# Side-chain changes in a minibinder modeled against ParD

A leucine at the start of a target helix sits in the middle of this binding site, with acidic residues nearby. The target is the bacterial antitoxin ParD, and the binder is a 69-residue helical minibinder.

Target sequence: MLKYAIIPTSTLGIGPTEMNVSLTPELEKYVRRKVTSGLYNNASEVIRQALRLLVEREAAPNGQRVPQPASKHEILAKLAALEKPLRERGLTSLALFGSVVRGAARADSDVDLLIDVARGARFSLVDLVSVQDFLEEQLGRKVDVVTRQGLGPAIRDRVLREAEKAF

Starting binder: SGPMSPWEEQAVVRLRIINREIRRLERRLREAEREGSPEAAEIRLQIRALRYLRERLERMKRKMEEWRN

Predicted starting complex, target first:
């Protein structure tokens, strides 16, 4: 039976908090299958996603998302207040760009965010989804996150010029 | 158009795997329901989770394509 050490994303690098977990043979097979299929990068990613889904199941689904103000200043203030939990999720920076920054946003417009993550961090596509979900819950609006590497050359310079940092 | 970003490439691969897994679980669900198996409830939860992840990845992929241009 394989034991797993669970390392929170926010503690990457030094002195992980170790938790001993034993899985049944059936759950070990399930975890291995998910990693070998390419859906997840490693067992830790599988476990983090499974726990996130469990937490969501325990929270009753809301029928409607609560609207949040569309103002650039209000959004930046909210994002800045979220610096600590976002850094704990692996972000090293967060900036607002797009229609909200340009003053062209409606109250229901998507919020476009440019993020950076630590070099060498175990930050996966599933973690990116988790960050996006967290931000949508906090802002009450659709959020699209992108990294610098996700911007094409044609628009990268424009986005980097217009972006306004929350942290 | 430029090359896909590493995130976009990962999304394509994961979406293919997710779609295959959903089809597999849908077949298994039909069997479990026919048999009256208690597995049916767990299979429904797995399908729901994968459909959620699929929707999120499809949206991210669409935005990545928009930002790539």
């Amino acid at each position: 039976m394989l034991k797993y050490a669970i390392i929170p994303t926010s503690t990457l690098g030094i002195g992980p908090t170790e938790m001993n977990v034993s899985l049944t043979p059936e759950l070990e097979k399930y975890v291995r299958r998910k990693v070998t299929s390419g859906l997840y990068n490693n067992a830790s990613e599988v476990i983090r996603q499974a726990l996130r889904l469990l937490v969501e199941r325990e929270a009753a689904p809301n029928g409607q998302r609560v609207p949040q103000p569309a103002s650039k200043h209000e959004i930046l203030a909210k994002l800045a207040a979220l610096e600590k939990p976002l850094r704990e999720r692996g972000l090293t920076s967060l900036a607002l760009f797009g229609s909200v920054v340009r003053g062209a946003a409606r109250a229901d417009s998507d919020v476009d965010l440019l993020i950076d993550v630590a070099r060498g961090a175990r930050f996966s596509l599933v973690d990116l989804v988790s960050v996006q979900d967290f931000l949508e819950e906090q802002l009450g609006r659709k959020v699209d996150v992108v990294t610098r590497q996700g911007l094409g050359p044609a628009i990268r310079d424009r986005v980097l010029r217009e972006a306004e940092k929350a942290f | 158009s430029g090359p896909m970003s590493p995130w976009e490439e990962q999304a394509v691969v994961r979406l293919r795997i997710i779609n295959r897994e959903i089809r597999r679980l849908e077949r298994r669900l039909r069997e479990a329901e026919r048999e009256g198996s208690p597995e049916a409830a767990e299979i429904r939860l797995q399908i729901r989770a994968l459909r959620y992840l699929r929707e999120r990845l499809e949206r991210m992929k669409r935005k990545m394509e928009e930002w790539r241009n």

All structures and binding effects here are computed rather than measured, so they may be mistaken. Substitutions are always in the binder. Each variant is built from and compared with the reference, the best design so far.

## 1. Q10F/A49N

Predicted binding by the Q10F/A49N variant falls far behind that of the reference. Q10, in binder helix 1, only grazes target L125, and A49, in helix 2, grazes target L53. The variant cannot be placed reliably. Aromatic bulk or a polar amide may fit poorly, but such light contacts don't explain the loss.

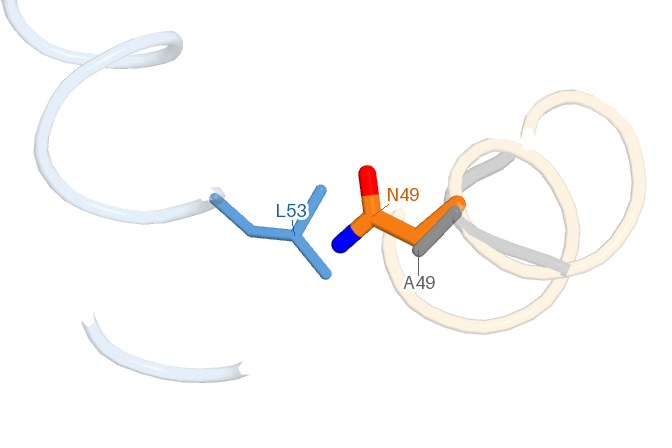
A49N near target L53, overlaid on the reference pose, with the old side chain gray, the new one orange and target residues blue. The close-ups each come from a single predicted structure, whose polar contacts are dashed; the description keeps to bonds found in a majority of the models.

## 2. R59N/K63R/R68G

When R59N/K63R/R68G is modeled, the complex is strongly destabilized. In helix 2, R59 forms salt bridges with target E136 and D144 and hydrogen-bonds to the V143 backbone. Binder K63 also pairs with D144, while R68 is peripheral. No trustworthy pose emerges. I suspect the shorter, neutral asparagine, though the three effects are inseparable.

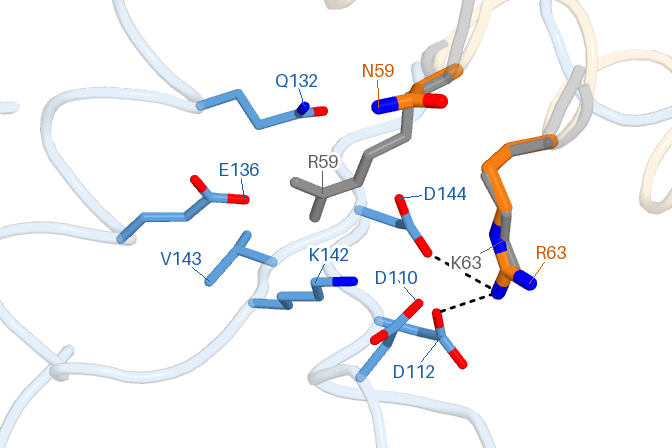
R59N and K63R near target E136, V143 and D144.

## 3. S5Q/R56K

The S5Q/R56K pair reduces predicted affinity. Loop residue S5 only brushes the target, whereas R56 in helix 2 lies against target V129 and bridges D133 and E136. The new contacts are uncertain. Lysine keeps the charge but may not span both acids as arginine's branched tip does.

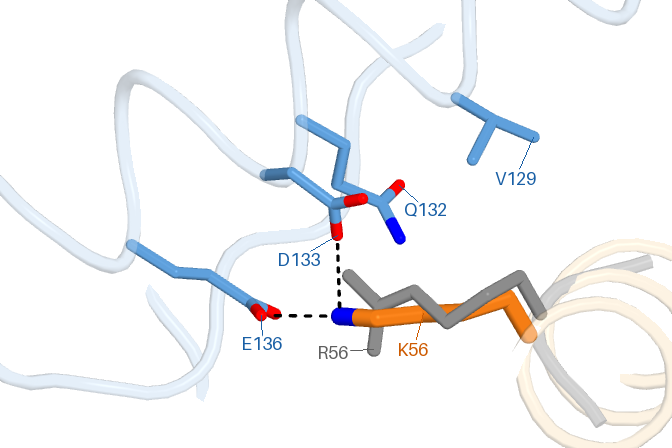
R56K near target V129, D133 and E136.

## 4. W7F/A49M/R56H

For W7F/A49M/R56H, predicted binding worsens. W7 in helix 1 nestles among target F123, S124, L125 and L128 and hydrogen-bonds to T147. Phenylalanine lacks that donor, histidine is short and mostly neutral, and methionine enlarges a marginal contact. Without a dependable pose, any of them could be responsible.

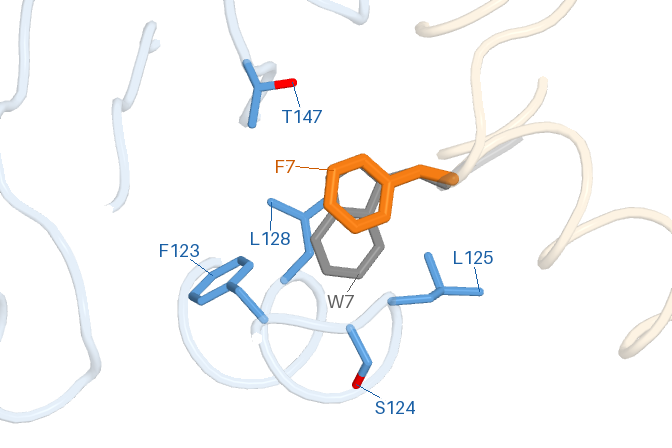
W7F near target F123, L125, L128 and T147.

## 5. Q10V/R59L/M64L

My read of the prediction for Q10V/R59L/M64L is a large loss in affinity. Q10 and M64 make only glancing contacts, both including target L125, and the variant's placement is unresolved. Leucine cannot reproduce R59's salt bridges, which is a plausible cause.

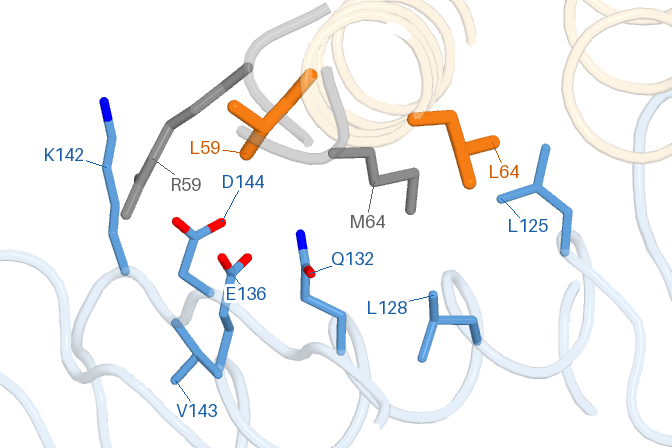
R59L and M64L near target L125, L128, E136 and D144.

## 6. R56Q/M64P

Where R56Q/M64P is made, predicted affinity drops sharply. Glutamine removes the charge facing target D133 and E136, and proline removes a backbone hydrogen-bond donor within helix 2. Either could account for the lack of a credible binding mode.

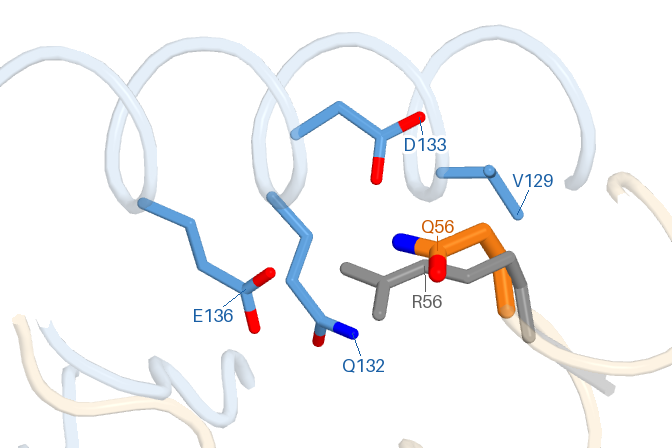
R56Q near target D133 and E136, overlaid on the reference pose.

## 7. I17L/A49L

Predicted binding by the I17L/A49L variant resembles that of the reference. I17 in helix 1 rests against target G38, and A49 grazes target L53. Neither leucine keeps a steady contact, and binder M60 loses target Q132. These contacts seem to contribute little, and the starting design remains the reference.

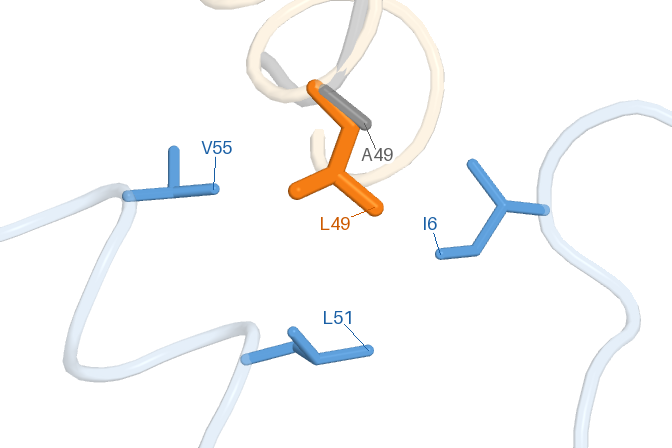
A49L near target I6, L51 and V55, with the old binder overlaid on the new pose.

## 8. R56Y/M60I

When R56Y/M60I is modeled, the complex is much less stable. M60, one turn beyond R56, lies across target L128, V129 and Q132. The variant has no reliable pose. Tyrosine forfeits the salt bridges, and branched isoleucine may fit less well than flexible methionine.

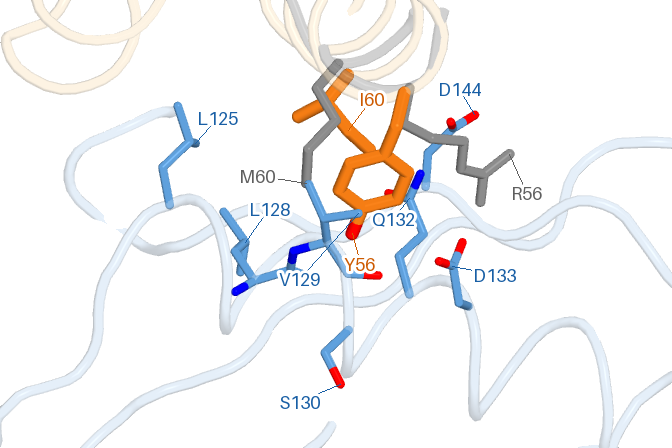
R56Y and M60I near target L128, V129 and D133, overlaid on the reference pose.

## 9. R14S/Y52E

The R14S/Y52E pair greatly reduces predicted affinity. R14 in helix 1 pairs with target E45, hydrogen-bonds to N41 and the L39 backbone, and touches L125. Binder Y52 hydrogen-bonds to target D133. The new arrangement is uncertain, but serine offers little surface, and glutamate could repel D133.

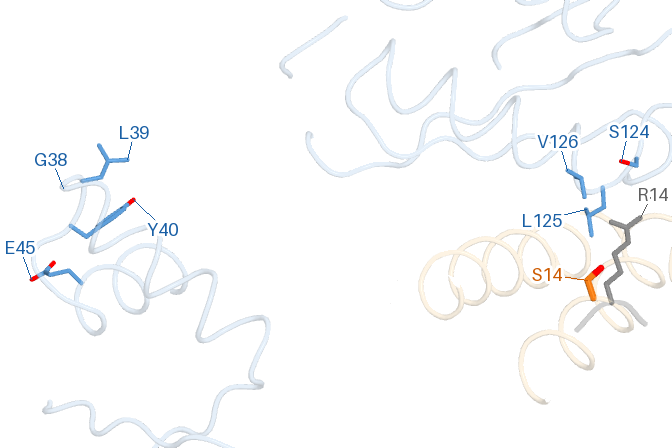
R14S near target L39, E45 and L125.

## 10. I18V/R59E/N69T

With I18V/R59E/N69T, computed binding gets much worse. Valine trims a side chain that touches target L39, and terminal N69 hardly reaches the target. No convincing pose results. Reversing the charge at 59, opposite target E136 and D144, looks the likeliest cause.

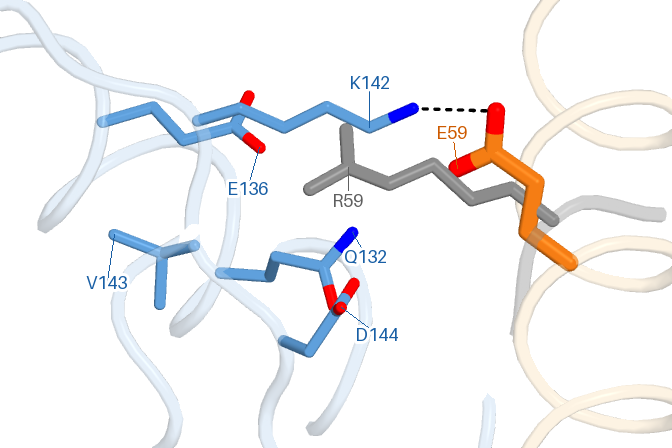
R59E near target E136, K142 and D144.

## 11. S5T/R56T/M60L

I read S5T/R56T/M60L as a large predicted loss. S5T is a small change at the rim. Threonine at 56 is too short and uncharged to bridge target D133 and E136, and leucine reshapes the contact with L128 and V129. With the pose unresolved, their shares are unknown.

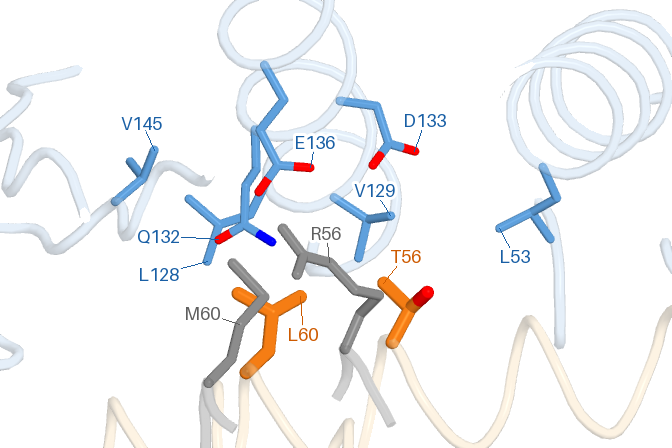
M60L and R56T near target L128, V129, D133 and E136.

## 12. L57Q/K63E

Where L57Q/K63E is made, expected affinity falls steeply. L57 in helix 2 makes a nonpolar contact with target L125, and binder K63 pairs with target D144. The variant finds no clear placement, perhaps because both matches are spoiled: an amide now faces a leucine, and an acid faces an acid.

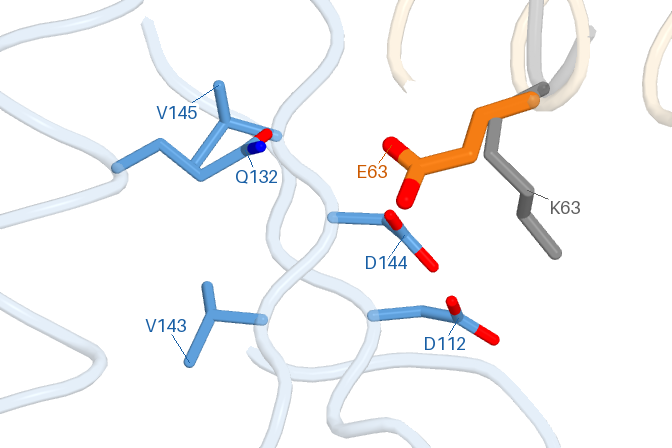
K63E near target D112 and D144, overlaid on the reference pose.

## 13. L45S/L53V/L57T

Predicted binding by L45S/L53V/L57T trails the reference badly. Of these helix 2 leucines, L45 has no steady target contact, L53 skims target L39 and Y40, and L57 meets target L125. No firm pose is obtained. Shrinking all three may weaken the interface or the binder's own packing.

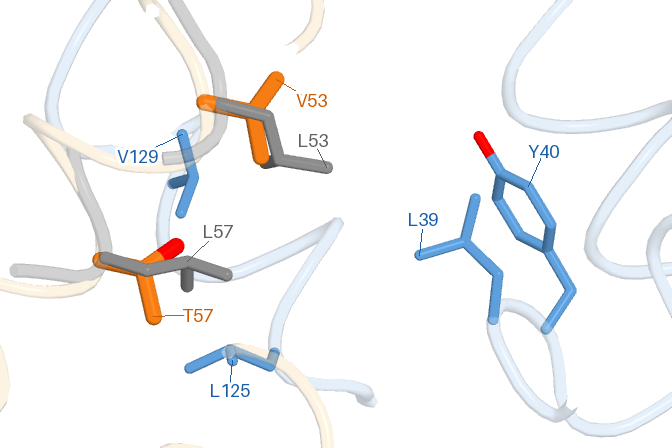
L57T and L53V near target L39, Y40, L125 and V129.

## 14. L50F/R56F

When L50F/R56F is modeled, the complex is heavily destabilized. Binder L50 only brushes target L39, so a ring there has little contact to build on, and one at 56 cannot form salt bridges. The pose is doubtful. Every variant replacing R56 has fared worse, although none changes it alone.

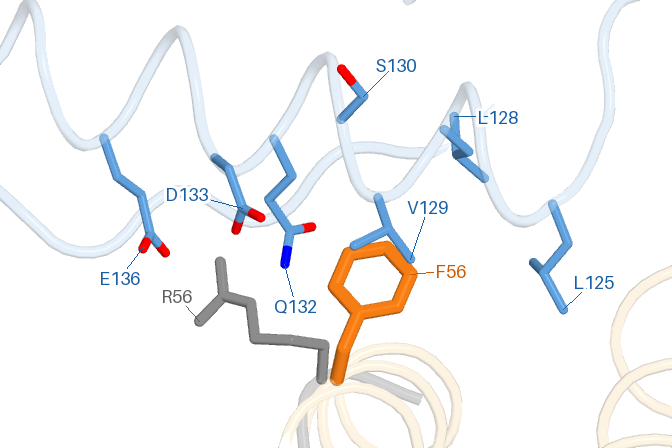
R56F near target V129, D133 and E136, overlaid on the reference pose.

## 15. G2N/R20E

The G2N/R20E pair enhances predicted affinity. G2, in the N-terminal loop, has no steady contact, and asparagine just reaches target P153. Position 20 in helix 1 makes no lasting target contact as either residue. The contacts don't explain the gain. Both substitutions carry forward into the new reference.

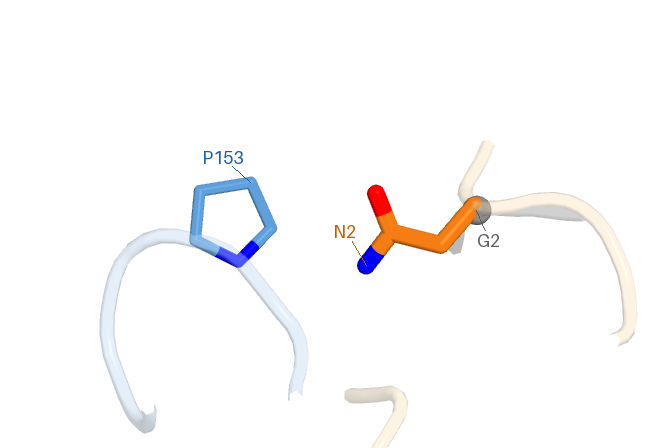
G2N near target P153.

## 16. S5N/Q10E

With S5N/Q10E, predicted binding holds about level. Asparagine skims target Q149 and G150, as serine does. E10 turns a glancing contact with target L125 into closer packing and a backbone hydrogen bond. A carboxylate suits the free amide groups at the start of a helix, yet there is no net gain, and the reference stays.

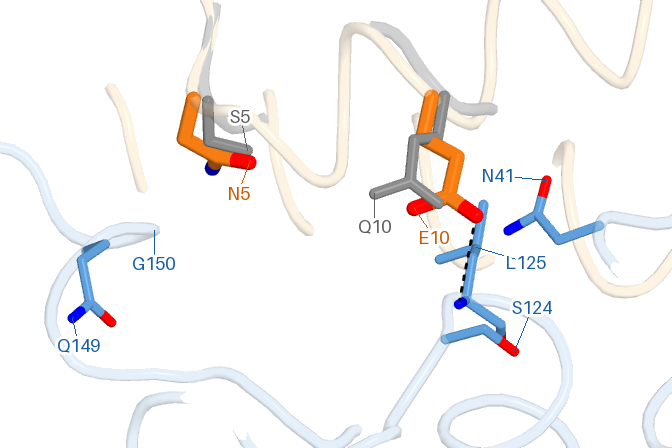
Q10E and S5N near target L125, Q149 and G150.

## 17. Q10E/R14L/M64L

My read of the model for Q10E/R14L/M64L is a large gain in affinity. E10 again hydrogen-bonds to the target L125 backbone. L14 gives up arginine's polar links to target L39, N41 and E45 and sits against L125, while L64 settles against target G150.

The pose also shifts. Binder I17 moves from target G38 to V46, E21 gains target I47, and S5 closes on target G150. Binder I18 loses target L39, and M60 loses target Q132.

Trading a polar network for nonpolar packing may permit this shift. Still, Q10E appeared in a neutral variant, M64L in a much poorer one, and R14L is never tested alone, so the credit stays with the combination. All three are kept.

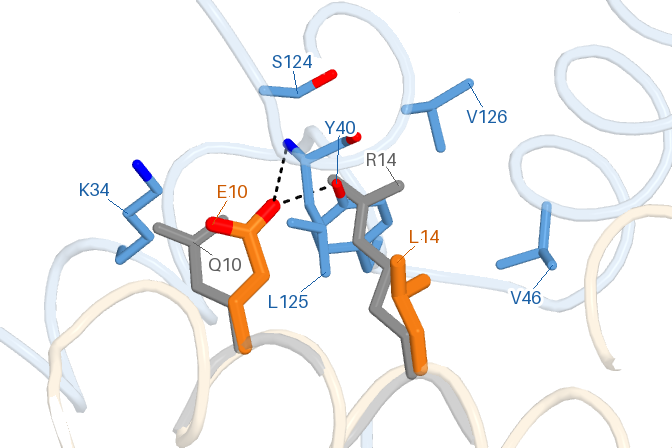
R14L and Q10E near target Y40, V46 and L125, with the old binder overlaid on the new pose.

## What the predictions favor

The best design is variant 17, carrying G2N/Q10E/R14L/R20E/M64L. It has a confidently modeled interface and is predicted to bind far better than the start.

Final binder: SNPMSPWEEEAVVLLRIINEEIRRLERRLREAEREGSPEAAEIRLQIRALRYLRERLERMKRKLEEWRN

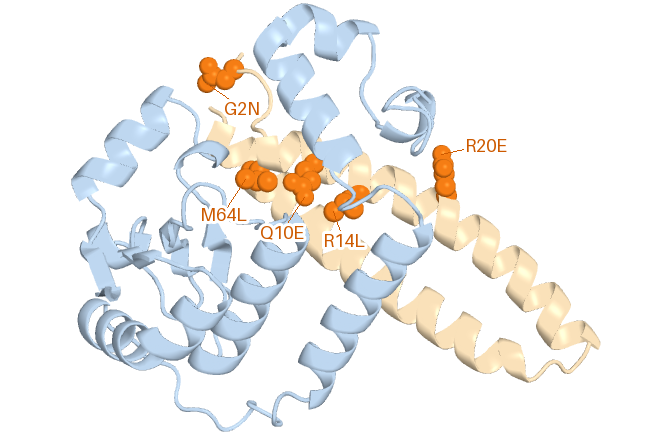
The final complex, with the target pale blue, the binder pale orange and the changed side chains as orange spheres.

The predictions favor nonpolar cover for target L125, L128 and V129, supplied by binder W7, L14, L57 and M60, with E10 accepting a backbone hydrogen bond. Binder W67, never varied, lies against target F97, V146 and L151. In the final pose, binder I17, I18, A49, L50, Y52 and L53 also cover the target helix running through V46, I47, A50 and L54.

Target D133, E136 and D144 favor long, positive side chains: arginine at binder 56 and 59, and lysine at 63. Y52 adds a hydrogen bond to D133.

Since every variant combines substitutions, these preferences are inferred. The models argue against removing or reversing those positive charges, putting acid at 52, making 57 polar, shrinking W7 or placing proline in helix 2.